The target is antibiotic biosynthesis monooxygenase from Rhodobacterales.

Target sequence: MTQIAETVTFKLAADVTKEDFVNIMKGTESFVRNADGFVFRRLSAGDDGLWTDTVIWADMDCAQSAAAAFPKQDFAPAVMAAIAPDTVTMRHDAIHWTIGAS

Starting minibinder: SEEERARRLARAVVDNLGRVFRQAAPVARRRGERLKLAEDLRGFIGAFRRAVADMRPANRALVERPVSEWDRRVEEYRRQ

Folding the sequences together gives this model.
């Protein structure tokens, strides 16, 4: 079974601060943590204002199921409103090797 | 403020429902796929209505206007 790296990059909508955005994204935690096949997530940003949201899923079916459910969640409008829509890219890559710190 | 949140939500309706529809409708060629897309878009609409349910009427109206337009478009799409 091959794990999937879901990588989404985007910029924030005007008037949305880093702190506001992180608080909005923390609202997604329970959904993602409890989604079938969830393995790992991190949210990061570069100095150029490009944000990267990385989620590792047990397989592609799990990634696709979570993606289909996300827009219907109560937190989804706030997330969508915080992201500049024409800046979003998404990839799903098969993971061939992983190292964890512990 | 509540008004700023409402204006951001209204923009998100316009930008995101339009994008989802443009990307999905051309490849939903079978009736079952079109009905599934319509149901997913109704789910989107529902989340926006819930997000503004406790707002003041003037601010809720900013979001409800584009939501109602999309509700009508989704119903028209479903009937095809």
């Amino acid at each position: 079974m091959t794990q999937i790296a879901e990588t989404v990059t985007f910029k924030l909508a005007a008037d949305v601060t880093k702190e506001d955005f992180v608080n909005i994204m923390k609202g997604t935690e329970s959904f993602v943590r409890n989604a079938d096949g969830f393995v790992f997530r991190r949210l990061s940003a570069g100095d150029d204002g490009l944000w990267t949201d990385t989620v590792i899923w047990a397989d592609m079916d799990c990634a696709q199921s979570a993606a289909a459910a996300f827009p219907k969640q109560d937190f989804a409008p706030a997330v969508m409103a915080a992201i500049a829509p024409d800046t979003v890219t998404m990839r799903h890559d098969a993971i061939h090797w992983t190292i964890g710190a512990s | 403020s509540e008004e700023e949140r409402a204006r951001r939500l209204a923009r998100a309706v316009v930008d995101n429902l339009g994008r989802v529809f443009r990307q999905a409708a051309p490849v939903a060629r079978r009736r079952g796929e079109r009905l599934k897309l319509a149901e997913d878009l109704r789910g989107f609409i529902g989340a926006f209505r819930r997000a503004v349910a406790d707002m003041r009427p003037a601010n809720r109206a900013l979001v409800e206007r584009p939501v109602s337009e999309w509700d009508r478009r989704v119903e028209e799409y479903r009937r095809q």

All structures and effects described here come from comparing computed predictions, and none is measured.

## Candidate 1: R8L

The short version for R8L: far worse predicted binding than the starting design, our first reference. In binder helix 1, R8 hydrogen-bonds to the backbone of target D15. Leucine's side chain cannot make that bond, which may be why the variant has no reliable bound structure.

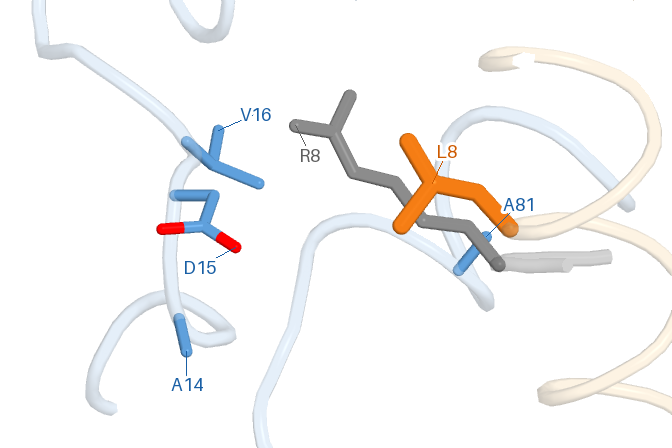
R8L, with the old side chain gray, the new one orange, and target A14, D15, V16 and A81 blue. In every panel, a dashed line is a polar contact in that particular model; the discussion ignores those that don't recur across predictions.

## Candidate 2: A12Q and D40P

Together, A12Q and D40P bring a large loss of predicted affinity. Binder A12 rests against target M80 and A81, while D40 in helix 2 forms a salt bridge with target K72. The variant cannot be placed confidently. Glutamine could crowd the interface and proline could disrupt the helix, but this pair cannot separate the two.

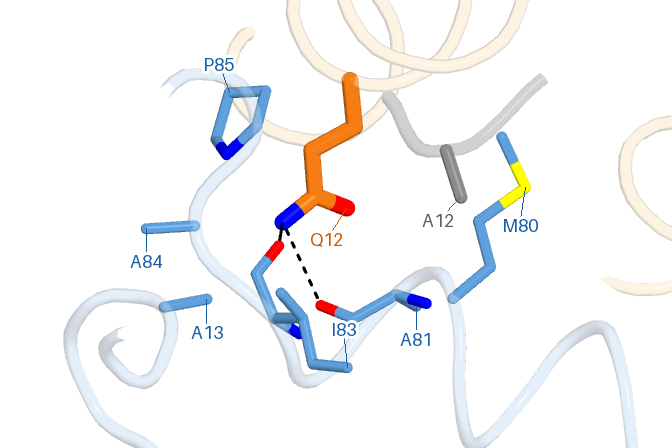
A12Q near target M80, A81, I83 and P85.

## Candidate 3: F44M

The F44M variant is predicted to bind far more strongly than the reference. On helix 2, F44 touches target P71 and M80, whereas methionine keeps only P71. Binder R8 gains a salt bridge with target D15 and packing against target A81, while binder D40 and R50 lose some contact with target K72. A flexible side chain may let the helices settle better. This becomes the reference.

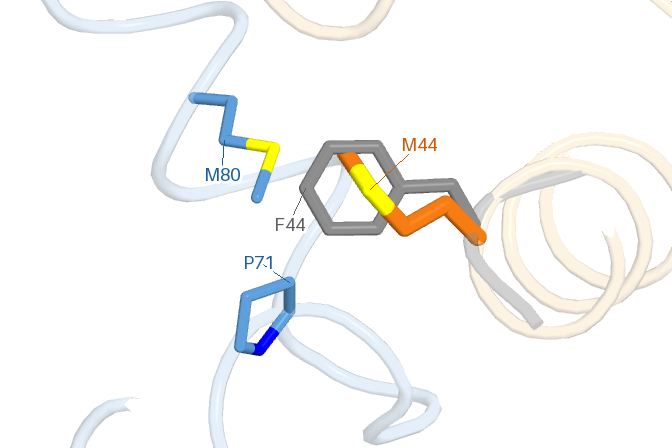
F44M with target P71 and M80.

## Candidate 4: A47F

Calculations indicate that A47F strongly disfavors complex formation. A47 on helix 2 lies against target P77, and no dependable binding arrangement emerges with phenylalanine. There is probably too little room for a ring.

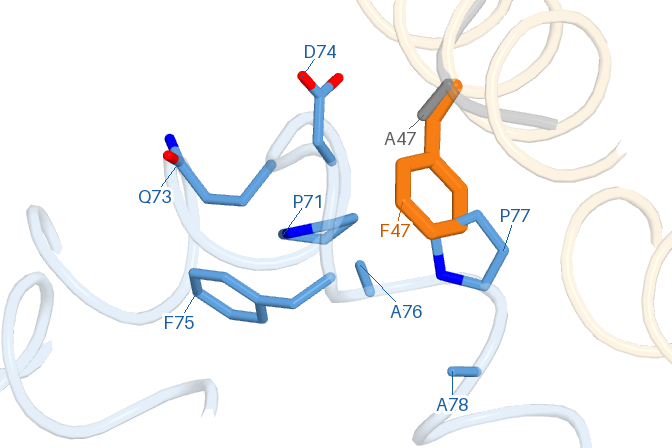
A47F laid onto the earlier pose, near target P71, D74 and P77.

## Candidate 5: F48V

With F48V, predicted binding is greatly diminished. F48 on helix 2 spans target P77 and M80. Valine reaches only the proline, and binder A12 also loses target M80, suggesting that this hydrophobic patch needs a larger side chain.

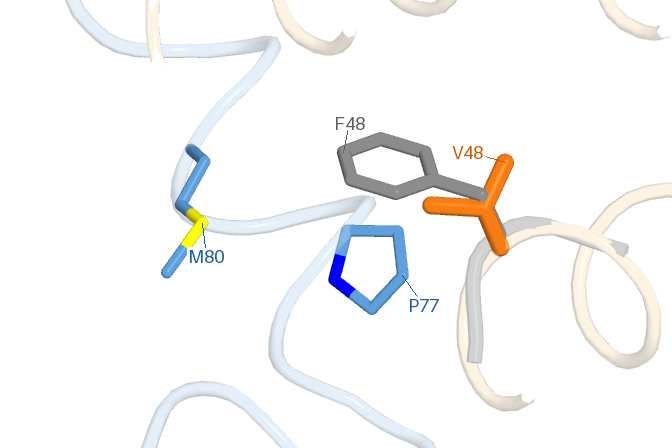
F48V with target P77 and M80.

## Candidate 6: D15A

The computed verdict on binder D15A is an improved binder. This helix 1 position touches target P85 both before and after, so the contacts do not explain the gain. Possibly a methyl group suits the nonpolar proline ring better than a charge does. The reference now carries F44M and D15A.

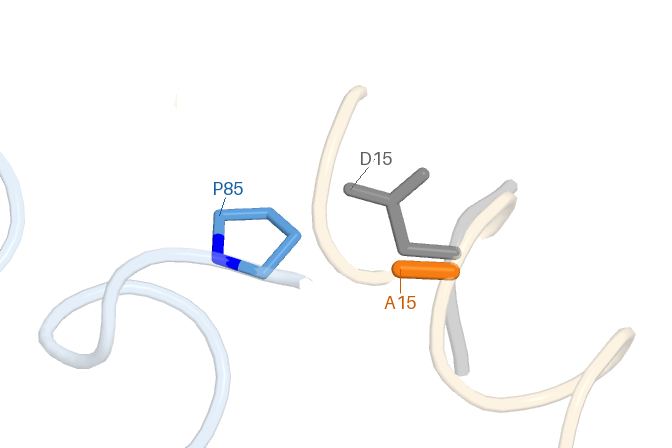
Binder D15A beside target P85.

## Candidate 7: E4R

In short, E4R is predicted to bind worse. E4 on helix 1 sits near the like charge of target D15, and arginine replaces that repulsion with packing and a salt bridge. Helix 2 gains contacts too, but binder R8 stops packing against target D15. The arginines may compete, although the contacts offer no clear explanation.

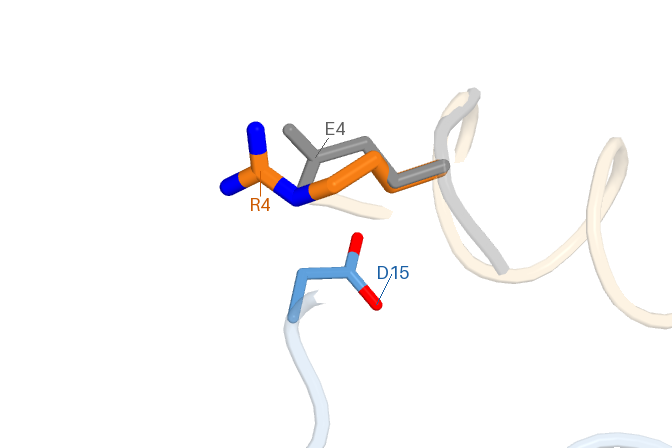
E4R beside target D15.

## Candidate 8: A15M and F48R

Combining A15M and F48R leads to a steep drop in predicted affinity, with no trustworthy bound structure. In the reference, binder A15 meets target P85, and binder F48 covers target P77 and M80. Burying a charge on that patch is plausibly costly, but the methionine may also contribute.

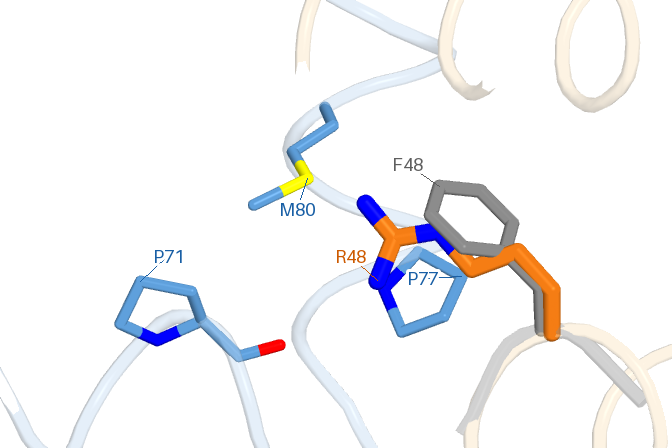
F48R laid onto the earlier pose, with target P71, P77 and M80.

## Candidate 9: E4Q and N16W

The variant with E4Q and N16W is expected to bind about as strongly as the reference. Q4 removes the repulsion with target D15 but holds no stable contact. On helix 1, N16 touches only target M80, while tryptophan also bonds to that residue's backbone and reaches target I83, P85 and V88. Other contacts form too, but binder R8 loses packing against target D15 and A81, perhaps offsetting the gains. Neither change is kept.

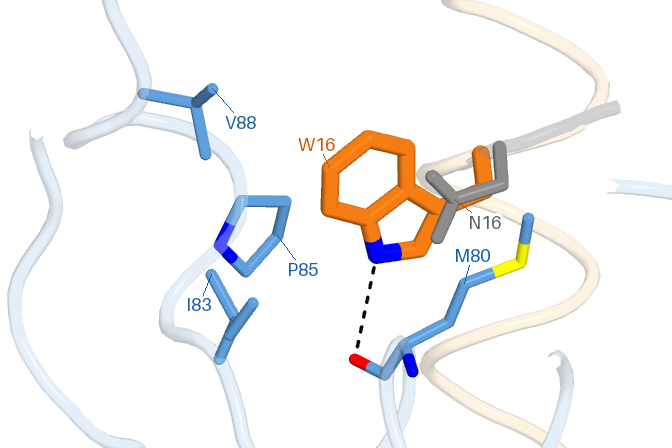
N16W with target M80, I83, P85 and V88.

## Candidate 10: A47Y

By calculation, A47Y weighs heavily against complex formation. Alanine's fit against target P77 gives way to an uncertain placement of the binder. Tyrosine echoes phenylalanine here, strengthening the inference that space is tight.

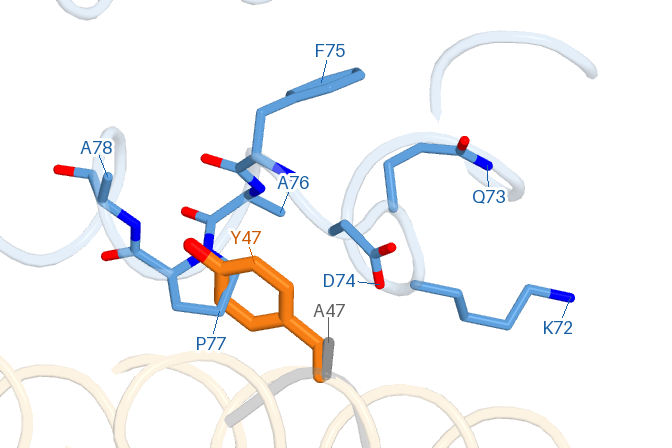
A47Y laid onto the earlier pose, near target K72, D74 and P77.

## Candidate 11: M44Y

Modelled binding falls sharply with M44Y. Methionine touches target P71, and tyrosine adds target K72, as do binder A47 and R50. Meanwhile binder R8 loses its packing against target D15. As with the original phenylalanine, a rigid ring may seat helix 2 at the expense of helix 1.

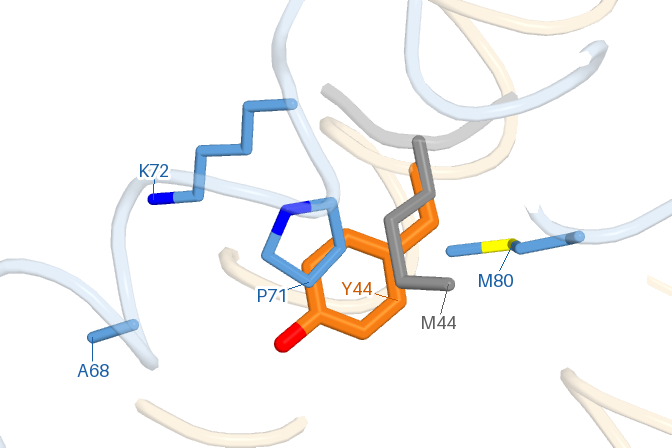
M44Y with target A68, P71, K72 and M80.

## Candidate 12: L9F

For L9F, the predicted verdict is a roughly equivalent binder. L9 on helix 1 lies against target P77 and A81, and phenylalanine keeps both while adding target A78. The site seems to accept extra bulk without rewarding it, and leucine stays.

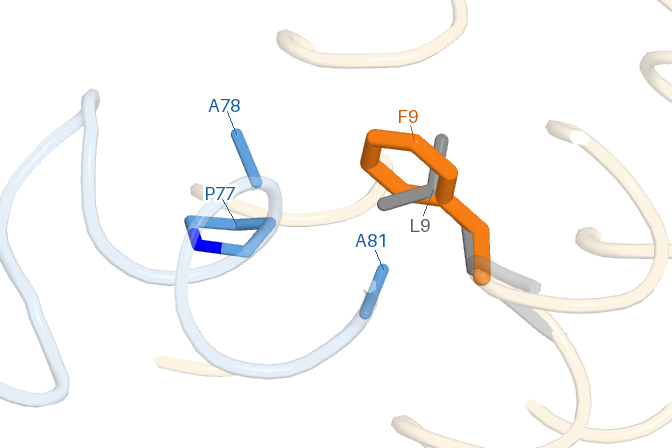
L9F with target P77, A78 and A81.

## Candidate 13: R50Y

The short answer for R50Y is much weaker predicted binding. R50 on helix 2 forms a salt bridge with target D74, which neutral tyrosine cannot replace. No convincing complex emerges, suggesting that the charge pair matters.

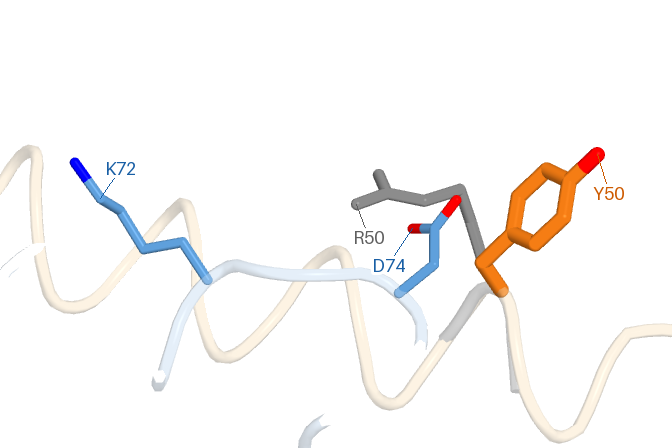
R50Y laid onto the earlier pose, with target K72 and D74.

## Candidate 14: A12Q

A12Q alone gives a large loss of predicted affinity. Alanine nestles against target M80 and A81, whereas glutamine leaves the binder's placement uncertain, probably through crowding. This change could thus account for candidate 2, though that does not show D40P to be harmless.

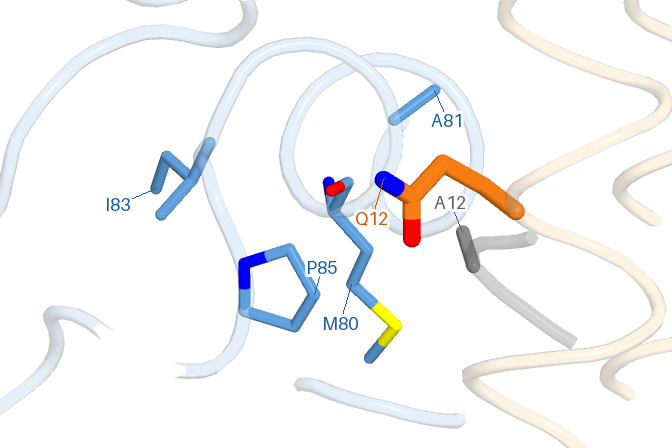
A12Q with target M80, A81, I83 and P85.

## Candidate 15: R8K

The R8K variant is modelled as binding far less strongly than the reference. Binder R8 touches target D15, V16 and A81 and forms a salt bridge with the aspartate. Lysine keeps the charge yet yields no reliable complex, so arginine's reach and broad hydrogen-bonding tip appear important.

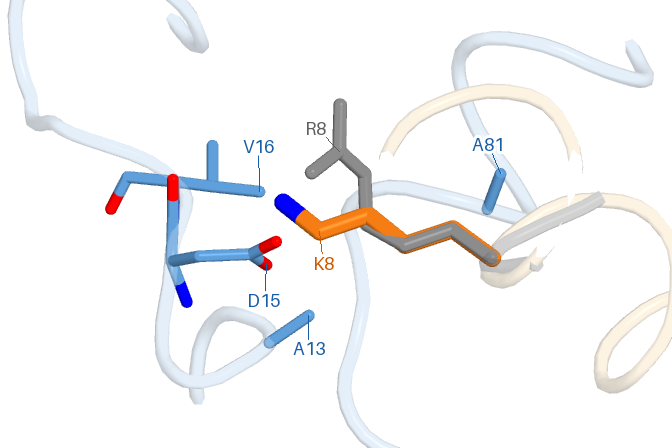
R8K laid onto the earlier pose, with target A13, D15, V16 and A81.

## Candidate 16: R5Y and G43E

Calculations indicate that R5Y and G43E together favor complex formation. On helix 1, R5 has no lasting contact, but tyrosine lies against target A78 and A81. On helix 2, G43 only grazes target K72, while glutamate packs against it, bringing an opposite charge nearby. Binder R8 trades packing against target D15 for a hydrogen bond to the backbone of target A81, which binder A12 no longer touches. Either change could supply the benefit, and both enter the reference.

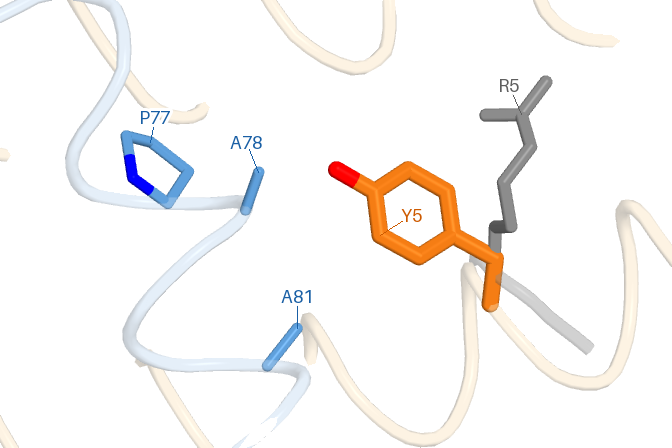
R5Y with target P77, A78 and A81.

## Candidate 17: R8Q and L9I

With R8Q and L9I, expected binding is greatly reduced. Glutamine exchanges arginine's contacts with target D15, V16 and A81 for a hydrogen bond to the backbone of target A14. Isoleucine retains target P77 and A81, but binder Y5 loses its packing and binder F48 loses target M80. Earlier results make R8Q the likelier cause, though L9I is not tested alone.

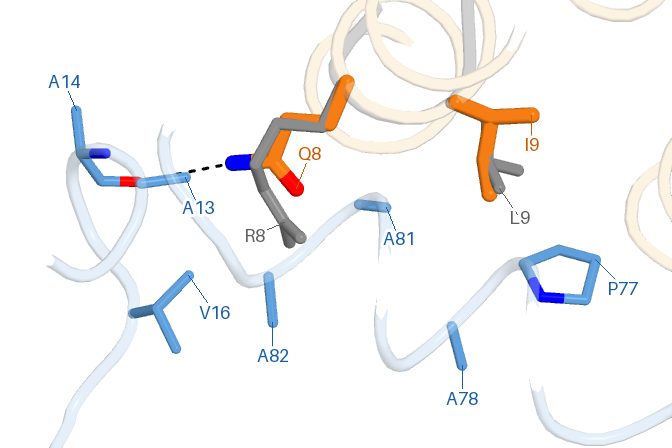
R8Q and L9I near target A14, V16, P77 and A81.

## Candidate 18: E4D and F48I

The computed verdict on E4D with F48I is an impaired binder. The shorter D4 no longer sits near target D15, and isoleucine loses target M80 and only brushes target P77. Binder L9 picks up target M80 and binder E43 forms a salt bridge with target K72, but binder R8 loses its bridge to target D15. Poorer hydrophobic coverage would agree with F48V, although E4D may share the blame.

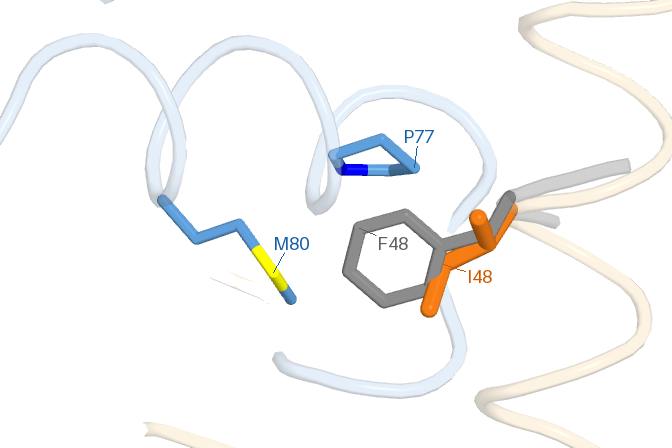
F48I with target P77 and M80.

## The final design

The best design overall is candidate 16, which carries R5Y, D15A, G43E and F44M and is predicted to bind far better than the start.

Final sequence: SEEEYARRLARAVVANLGRVFRQAAPVARRRGERLKLAEDLREMIGAFRRAVADMRPANRALVERPVSEWDRRVEEYRRQ

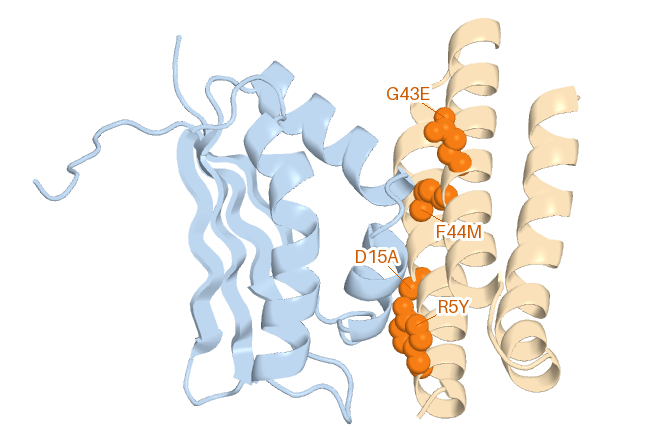
The final complex, with the target pale blue, the binder pale orange and side chains that differ from the start as orange spheres.

The predictions favor a binder that closely covers the nonpolar surface around target P71, P77, M80 and A81. That calls for a large phenylalanine at binder position 48, a flexible methionine at 44 and small alanines at 12 and 47, while position 9 accepts leucine or phenylalanine. Around this core, they favor binder R8 reaching target D15 and binder R50 pairing with target D74. Alanine is preferred to aspartate at binder position 15, and binder Y5 and E43 help as a pair.

The changes to avoid on the binder are bulk at 12 or 47, aromatic rings at 44, smaller side chains at 48 and replacement of either R8 or R50. Extra contacts alone, even a new salt bridge at position 4, do not ensure better predicted binding.